# Side-chain chemistry at the surface of DNA polymerase V

How does a small protein hold on to a surface where exposed strand edges, greasy side chains and charges lie side by side? Backbone groups need hydrogen-bond partners, nonpolar groups need cover, and charges are costly to take out of water. That was the problem facing a 70-residue minibinder against DNA polymerase V from Endozoicomonadaceae. All structures and binding effects here were computed, not measured.

The target sequence, possibly one domain of the protein: MKLVPLIPELKPVKYPYYRSPAACGFVSPAADYLQETLSLDQLLIRHPAATFFARAQGQSMEGAGIFNEDILIIDRSLTPKSGDVVIALLDGELIVKRLVYRESKPVLQSENPDYPPIVLDSEQNLDVWGVVTEVVHHLR

The starting binder: QSPYAGHTRVEFLPNPLRPDFSAASVRVGDGYTAYQRIRGRPERRELSSAREVVELFDEMERLRLEAERQ

Structure prediction before any mutation:
Amino acid sequence: MKLVPLIPELKPVKYPYYRSPAACGFVSPAADYLQETLSLDQLLIRHPAATFFARAQGQSMEGAGIFNEDILIIDRSLTPKSGDVVIALLDGELIVKRLVYRESKPVLQSENPDYPPIVLDSEQNLDVWGVVTEVVHHLR
Amino acid sequence: QSPYAGHTRVEFLPNPLRPDFSAASVRVGDGYTAYQRIRGRPERRELSSAREVVELFDEMERLRLEAERQ
Repeated sequence: MKLVPLIPELKPVKYPYYRSPAACGFVSPAADYLQETLSLDQLLIRHPAATFFARAQGQSMEGAGIFNEDILIIDRSLTPKSGDVVIALLDGELIVKRLVYRESKPVLQSENPDYPPIVLDSEQNLDVWGVVTEVVHHLR
Repeated sequence: QSPYAGHTRVEFLPNPLRPDFSAASVRVGDGYTAYQRIRGRPERRELSSAREVVELFDEMERLRLEAERQ
């Protein structure tokens, strides 16, 4: 199924904006053909079936630019690597952390000095659900 | 209580790109309430853990991938 463009022409609309799902029922073929348009879905979402949206709650990732009530875009198709911000399943909780490796051991870091890092003994103890690729932060 | 109290957590939001395979989760006390829609059928579920939330969203991914195949 293809998304139907909502903004066919000259002026970009304000962010954040995305195309409505196919329920719109309207098609504007000439506008699609004649203009380059910015689609937030195309810009931000690389693997739609593996993409998820979540609201962040808490303060432990502020140094990464992730604040309370921000919208996170999560891609489950990516293999996590050192430096990524991830959603980790820790002791029955879904927690946002930065994954790094120190001496070949995975370390789940907060981006806030009030929250010390969690050093894991081995890759076997690391349970990453998905990689956070984008943050949408409201400036007010 | 949790050793991760105050750490940044997530609540899943509906997926506007696939309304036919969409779910959301809200934390309620020690558990979660999840709202899902699969092929037009809405359902509300009570889940007891983040593991069950993960399983719901893994299932959404699987269903989306199946719907994309012949």

The binder met the target with its first strand, the flanking loops and a helix. Each mutant was made from, and compared with, the best design so far, which we will call the parent.

## 1. Val54Gly

The likely effect of Val54Gly was that binding got weaker. Valine on the binder's helix had rested against target Leu94 and Trp129, which glycine hardly reached. Removing the side chain probably uncovered this hydrophobic patch, and glycine also tends to destabilize helices.

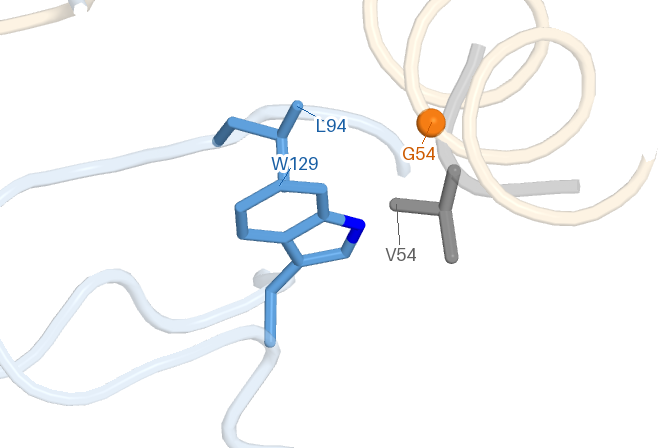
Val54Gly beside target Leu94 and Trp129, with the old side chain gray, the new one orange and target residues blue. Dashes in these pictures mark polar contacts in a single prediction; the text follows the consensus of the predictions, so the two can differ.

## 2. Val10Phe and Pro19Ser

Next came Val10Phe with Pro19Ser. Predicted binding was greatly diminished, and no reliable bound arrangement emerged. The binder's strand residue Val10 had fitted against target Ala54 and Ile87, while its loop residue Pro19 had no lasting contact. Phenylalanine may have been too bulky, though losing proline could also have loosened the loop.

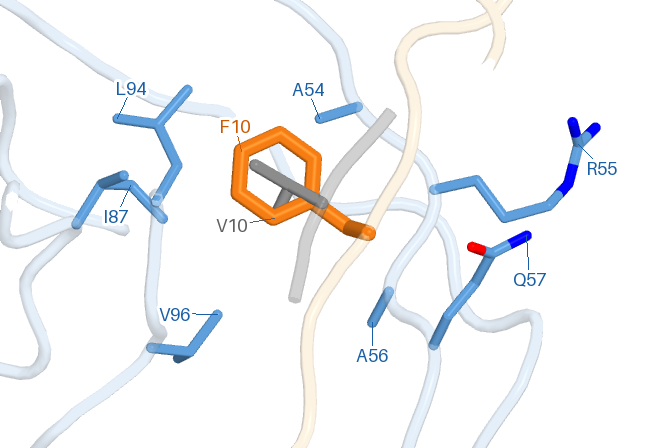
Val10Phe, laid onto the parent's pose, amid target Ala54, Ile87, Leu94 and Val96.

## 3. Thr8Ile and Phe12Val

Binding-wise, the Thr8Ile and Phe12Val mutant was predicted to be severely impaired, and could not be placed with confidence. Binder Thr8 had hydrogen-bonded to target Ser60, partly through a hydroxyl that isoleucine lacks. Binder Phe12 had covered target Ala54, Leu94 and Trp129, a wide span for valine. Either loss could have been responsible.

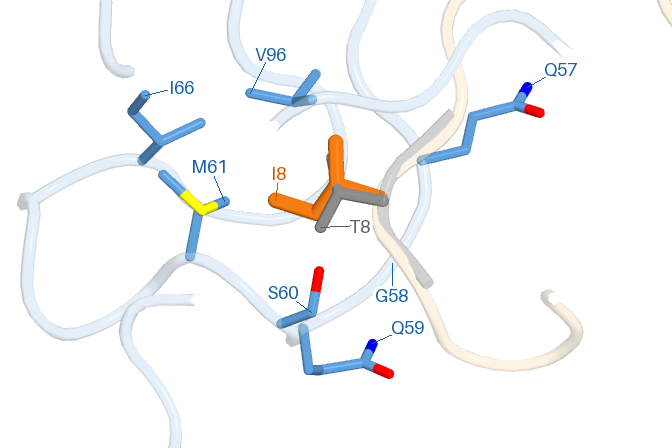
Thr8Ile near target Gly58, Ser60, Met61 and Val96.

## 4. Phe57Trp

The expected effect of Phe57Trp was weaker binding. Both rings lay against target Phe52 and Trp129, but the neighbours suffered: binder Asp58 lost its hydrogen bond to Trp129, and binder Glu61 left target Ala50 and Phe52. The larger ring may have crowded this face of the helix.

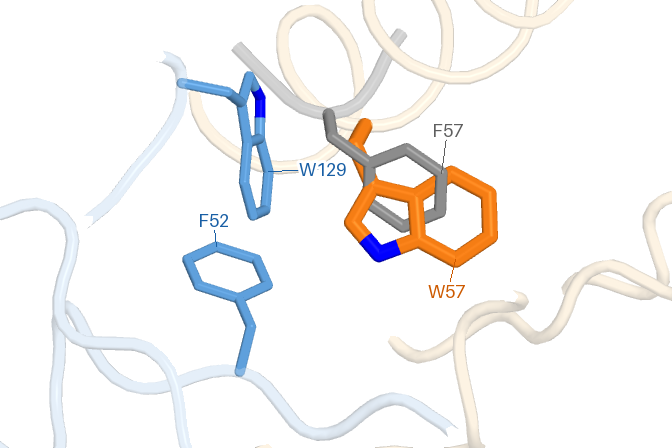
Phe57Trp beside target Phe52 and Trp129.

## 5. Arg18Tyr

With Arg18Tyr, modelled binding was enhanced. Arginine in this binder loop had found no steady partner. Tyrosine settled against target Pro48 and Ala49 and hydrogen-bonded to the Ala49 backbone, plausibly because a ring with a polar tip suits small nonpolar residues beside exposed backbone. This mutant became the parent.

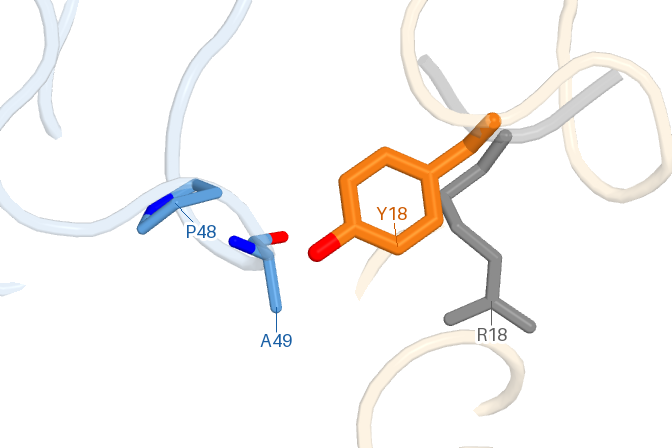
Arg18Tyr beside target Pro48 and Ala49.

## 6. Leu13Trp

For binding, the Leu13Trp mutant was computed to be impaired. Just beyond the binder's strand, tryptophan kept leucine's backbone hydrogen bond to target Phe53 and its contacts with Phe53, Arg55 and Ile71, but lost target Ala54. The rigid indole perhaps sat less closely than leucine had.

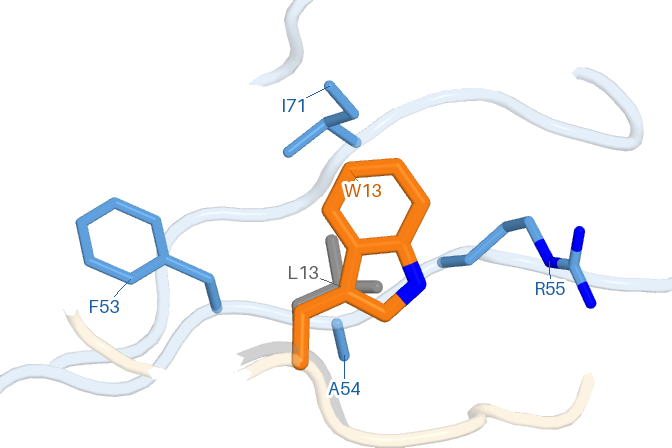
Leu13Trp among target Phe53, Ala54, Arg55 and Ile71.

## 7. Glu46Asp and Glu61Leu

The likely effect of Glu46Asp with Glu61Leu was that binding got stronger. Binder position 46 had no stable target contact in either form. On the helix, leucine gave up glutamate's salt bridge to target Arg76 and its contact with Phe52, and lay against target Ala49, Ala50 and Arg76. Nonpolar cover may have been worth more than the charge pair, although Glu61Leu was not tested alone. Both mutations were carried forward.

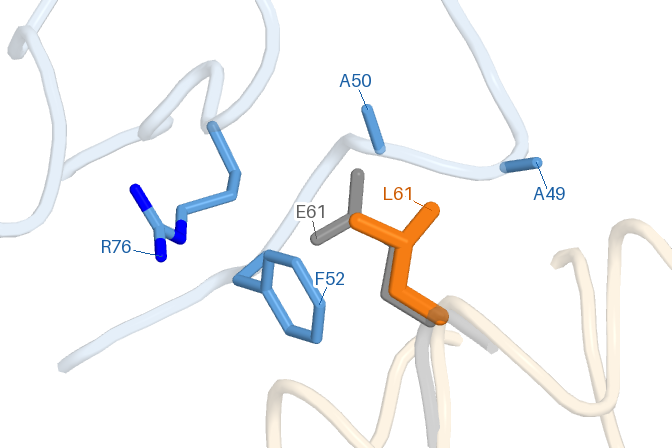
Glu61Leu among target Ala49, Ala50, Phe52 and Arg76.

## 8. Asn15Gly and Val54Tyr

Then came Asn15Gly with Val54Tyr, and predicted binding was sharply diminished. Glycine lost the binder loop's hydrogen bond to the target Thr51 backbone and only grazed Phe53. Tyrosine kept valine's contacts with target Leu89, Leu94 and Trp129 and added a hydrogen bond to Asp127. A floppier loop or an overfilled helix site could have outweighed that addition.

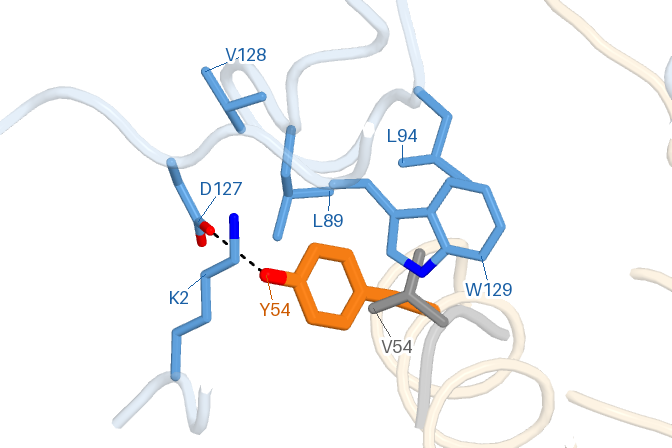
Val54Tyr near target Leu89, Leu94, Asp127 and Trp129.

## 9. Arg9Ser and Val53Met

In binding terms, the Arg9Ser and Val53Met mutant was predicted to be impaired. Serine preserved the binder strand's backbone pairing with target Gln57 but lost the salt bridge to target Glu93. On the helix, methionine touched target Leu94 as valine had. The missing charge was a plausible cause, though the mutations were not separated.

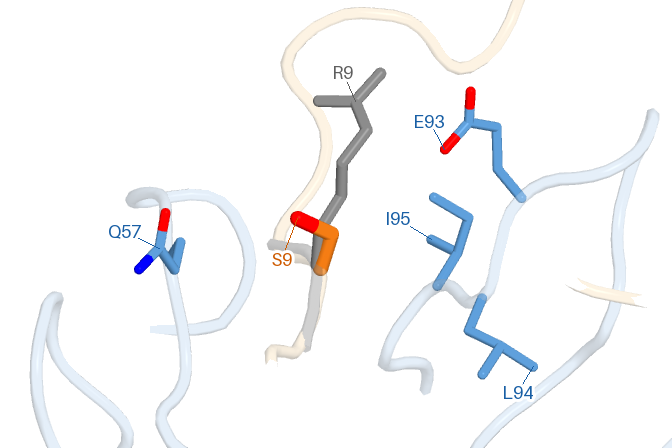
Arg9Ser near target Gln57, Glu93 and Ile95.

## 10. Arg64Leu and Leu65Phe

The expected effect of Arg64Leu with Leu65Phe was much weaker binding. Late in the binder's helix, arginine had hydrogen-bonded to the backbone of target Ala49 and Thr51. Leucine still touched Ala49 but could offer no such bonds, and phenylalanine at 65 lost hold of Ala49. Together they probably loosened this end of the helix.

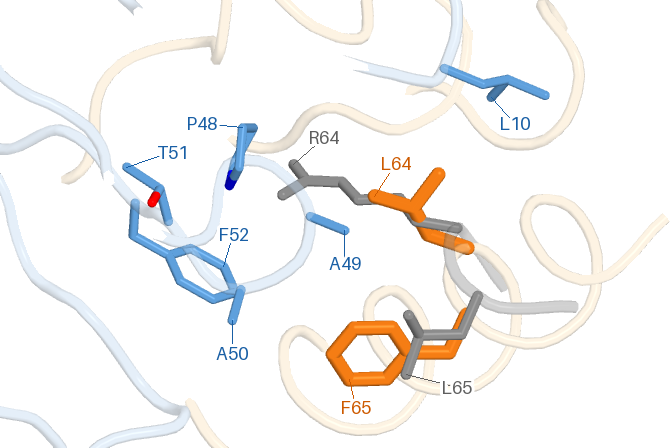
Arg64Leu and Leu65Phe near target Ala49, Ala50 and Thr51.

## 11. Asp58Lys and Leu61Gln

Asp58Lys was paired with Leu61Gln, and computed binding was diminished. The binder's aspartate had formed a salt bridge with target Arg76 and a hydrogen bond with Trp129. Lysine lost both and put a positive charge beside that arginine. Glutamine hydrogen-bonded to Arg76 but gave up leucine's contact with target Ala49. Charge repulsion and reduced nonpolar cover may both have contributed.

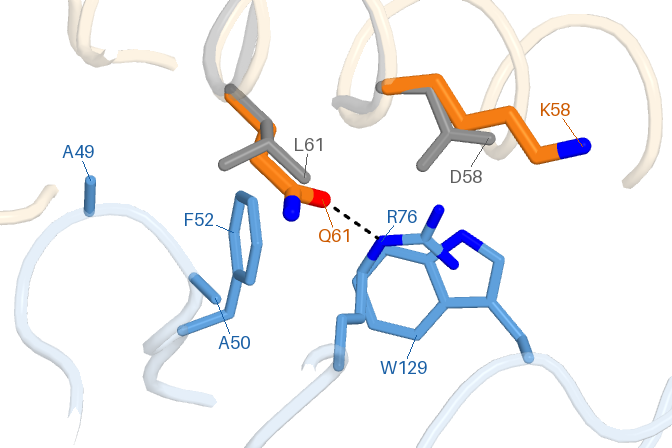
Leu61Gln and Asp58Lys near target Ala50, Phe52, Arg76 and Trp129, with the parent laid onto the new pose.

## 12. Gly6Asp and Phe57Met

Binding-wise, the Gly6Asp and Phe57Met mutant was predicted to be improved. Aspartate in the binder's first loop lost glycine's backbone hydrogen bond to target Tyr115, while nearby binder Thr8 and Val10 gained hydrogen bonds to the backbone of target Gln59 and Leu94, respectively. Methionine kept phenylalanine's partners, target Phe52 and Trp129, perhaps fitting them more flexibly. Neither mutation could be credited alone, and both entered the parent.

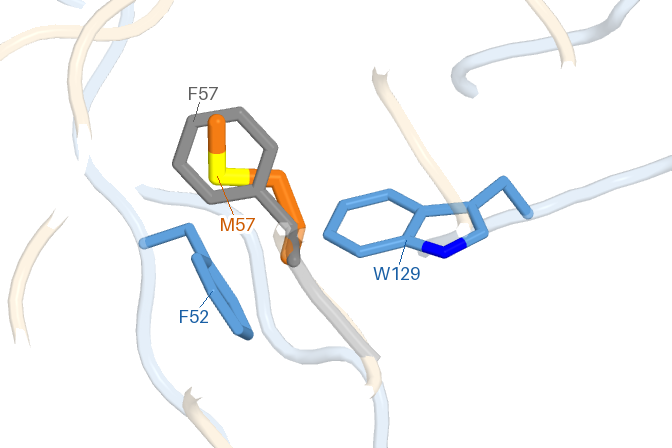
Phe57Met beside target Phe52 and Trp129.

## 13. His7Leu and Thr8Val

The likely effect of His7Leu with Thr8Val was that binding got weaker. Leucine added contact with target Ile95 but lost histidine's hydrogen bond to target Lys97. Valine, nearly threonine's shape, touched more of the target's loop but lost the side-chain hydrogen bonds to Gln59 and Ser60. As with mutant 3, this suggested a need for the hydroxyl, though both times a second mutation came along.

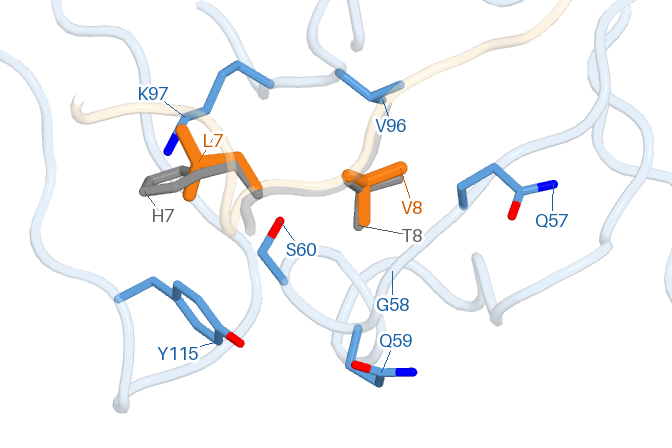
Thr8Val and His7Leu near target Gln59, Ser60, Lys97 and Tyr115.

## 14. Pro3Arg and Arg51Lys

With Pro3Arg and Arg51Lys, modelled binding was essentially unaffected. Near the binder's N-terminus, arginine formed a salt bridge with target Asp91, which proline had only brushed. On the helix, lysine lost the salt bridge to target Asp127 and most contact with Leu89. Gain and loss may have cancelled, and the parent stayed.

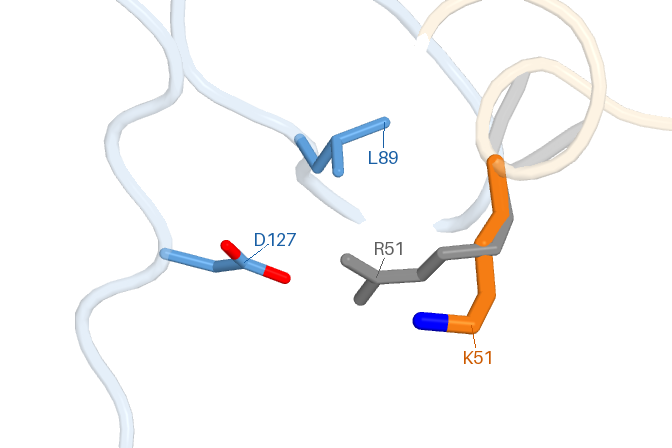
Arg51Lys beside target Leu89 and Asp127.

## 15. Asn15Asp and Met57Leu

For binding, the Asn15Asp and Met57Leu mutant was computed to be about unchanged. Aspartate stayed against target Phe53 but lost the hydrogen bond to the Thr51 backbone, so that bond seemed dispensable. Leucine took over methionine's contacts with target Phe52 and Trp129, suggesting that either aliphatic side chain would serve. The parent was kept.

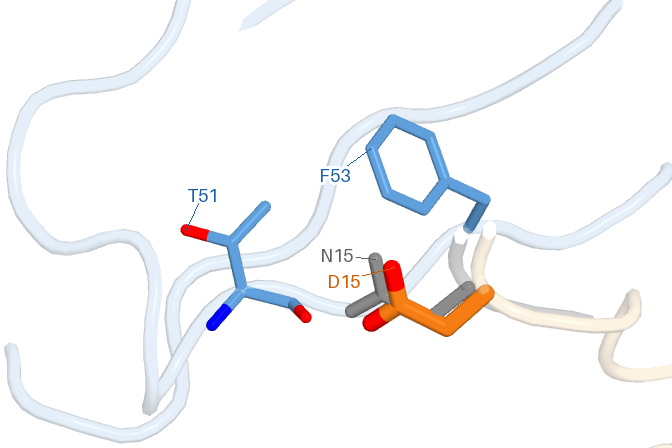
Asn15Asp beside target Thr51 and Phe53.

## 16. Asp6Ser and Tyr18Ala

The expected effect of Asp6Ser with Tyr18Ala was that binding got neither stronger nor weaker. Serine, like aspartate, only skimmed target Tyr115. Alanine lost tyrosine's hold on target Pro48 and Ala49, while binder Leu17 picked up target Thr51 and Phe53. The contacts did not fully explain this after mutant 5. Leu17 or serine may have compensated, or the earlier gain may have come partly from removing arginine. The parent stayed.

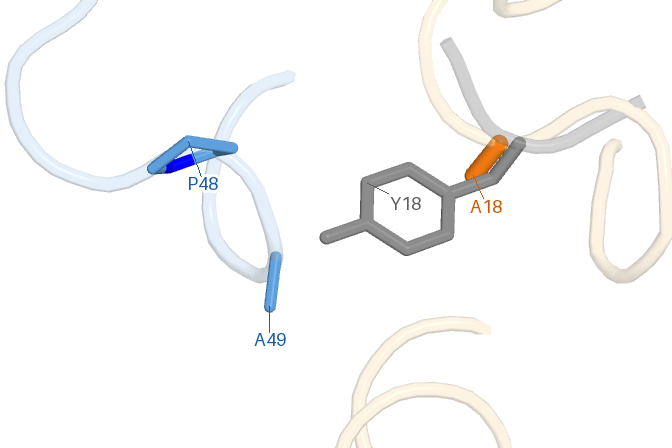
Tyr18Ala beside target Pro48 and Ala49.

## What this target asked of a binder

The best design was mutant 12, carrying Gly6Asp, Arg18Tyr, Glu46Asp, Phe57Met and Glu61Leu. It was predicted to bind far better than the starting design, with a confidently modelled interface.

Its sequence: QSPYADHTRVEFLPNPLYPDFSAASVRVGDGYTAYQRIRGRPERRDLSSAREVVELMDEMLRLRLEAERQ

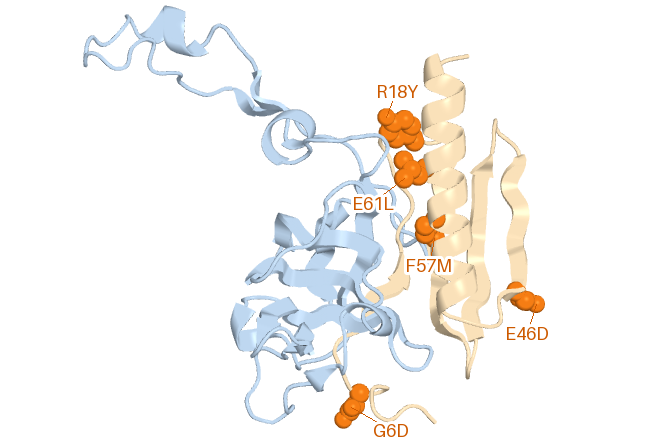
The final complex, with the target pale blue, the binder pale orange and side chains differing from the start as orange spheres.

The predictions favored a binder whose residues 8 to 13 paired with the target's backbone and presented closely fitting side chains: Val10 against target Ala54 and Ile87, Phe12 against Phe52 and Trp129, and Leu13 against Phe53 and Ile71. On the helix, they favored moderate hydrophobic residues: valine at 54, methionine or leucine at 57, and leucine at 61. Tyrosine helped at binder position 18, though it was not indispensable.

Around that core, the preferred designs kept specific polar partners, although the evidence came from double mutants. Binder His7 met target Lys97, Thr8 met Ser60, Arg9 could reach Glu93, Asp58 met Arg76 and Trp129, and Arg64 met the backbone of Ala49 and Thr51.

The predictions argued against stripping the side chain from binder position 54 and against tryptophan at 13 or 57. More tentatively, they disfavored aromatic rings at 10 or 54, a positive charge at 58, and nonpolar replacements for the hydrogen-bonding side chains at 7, 8 and 64.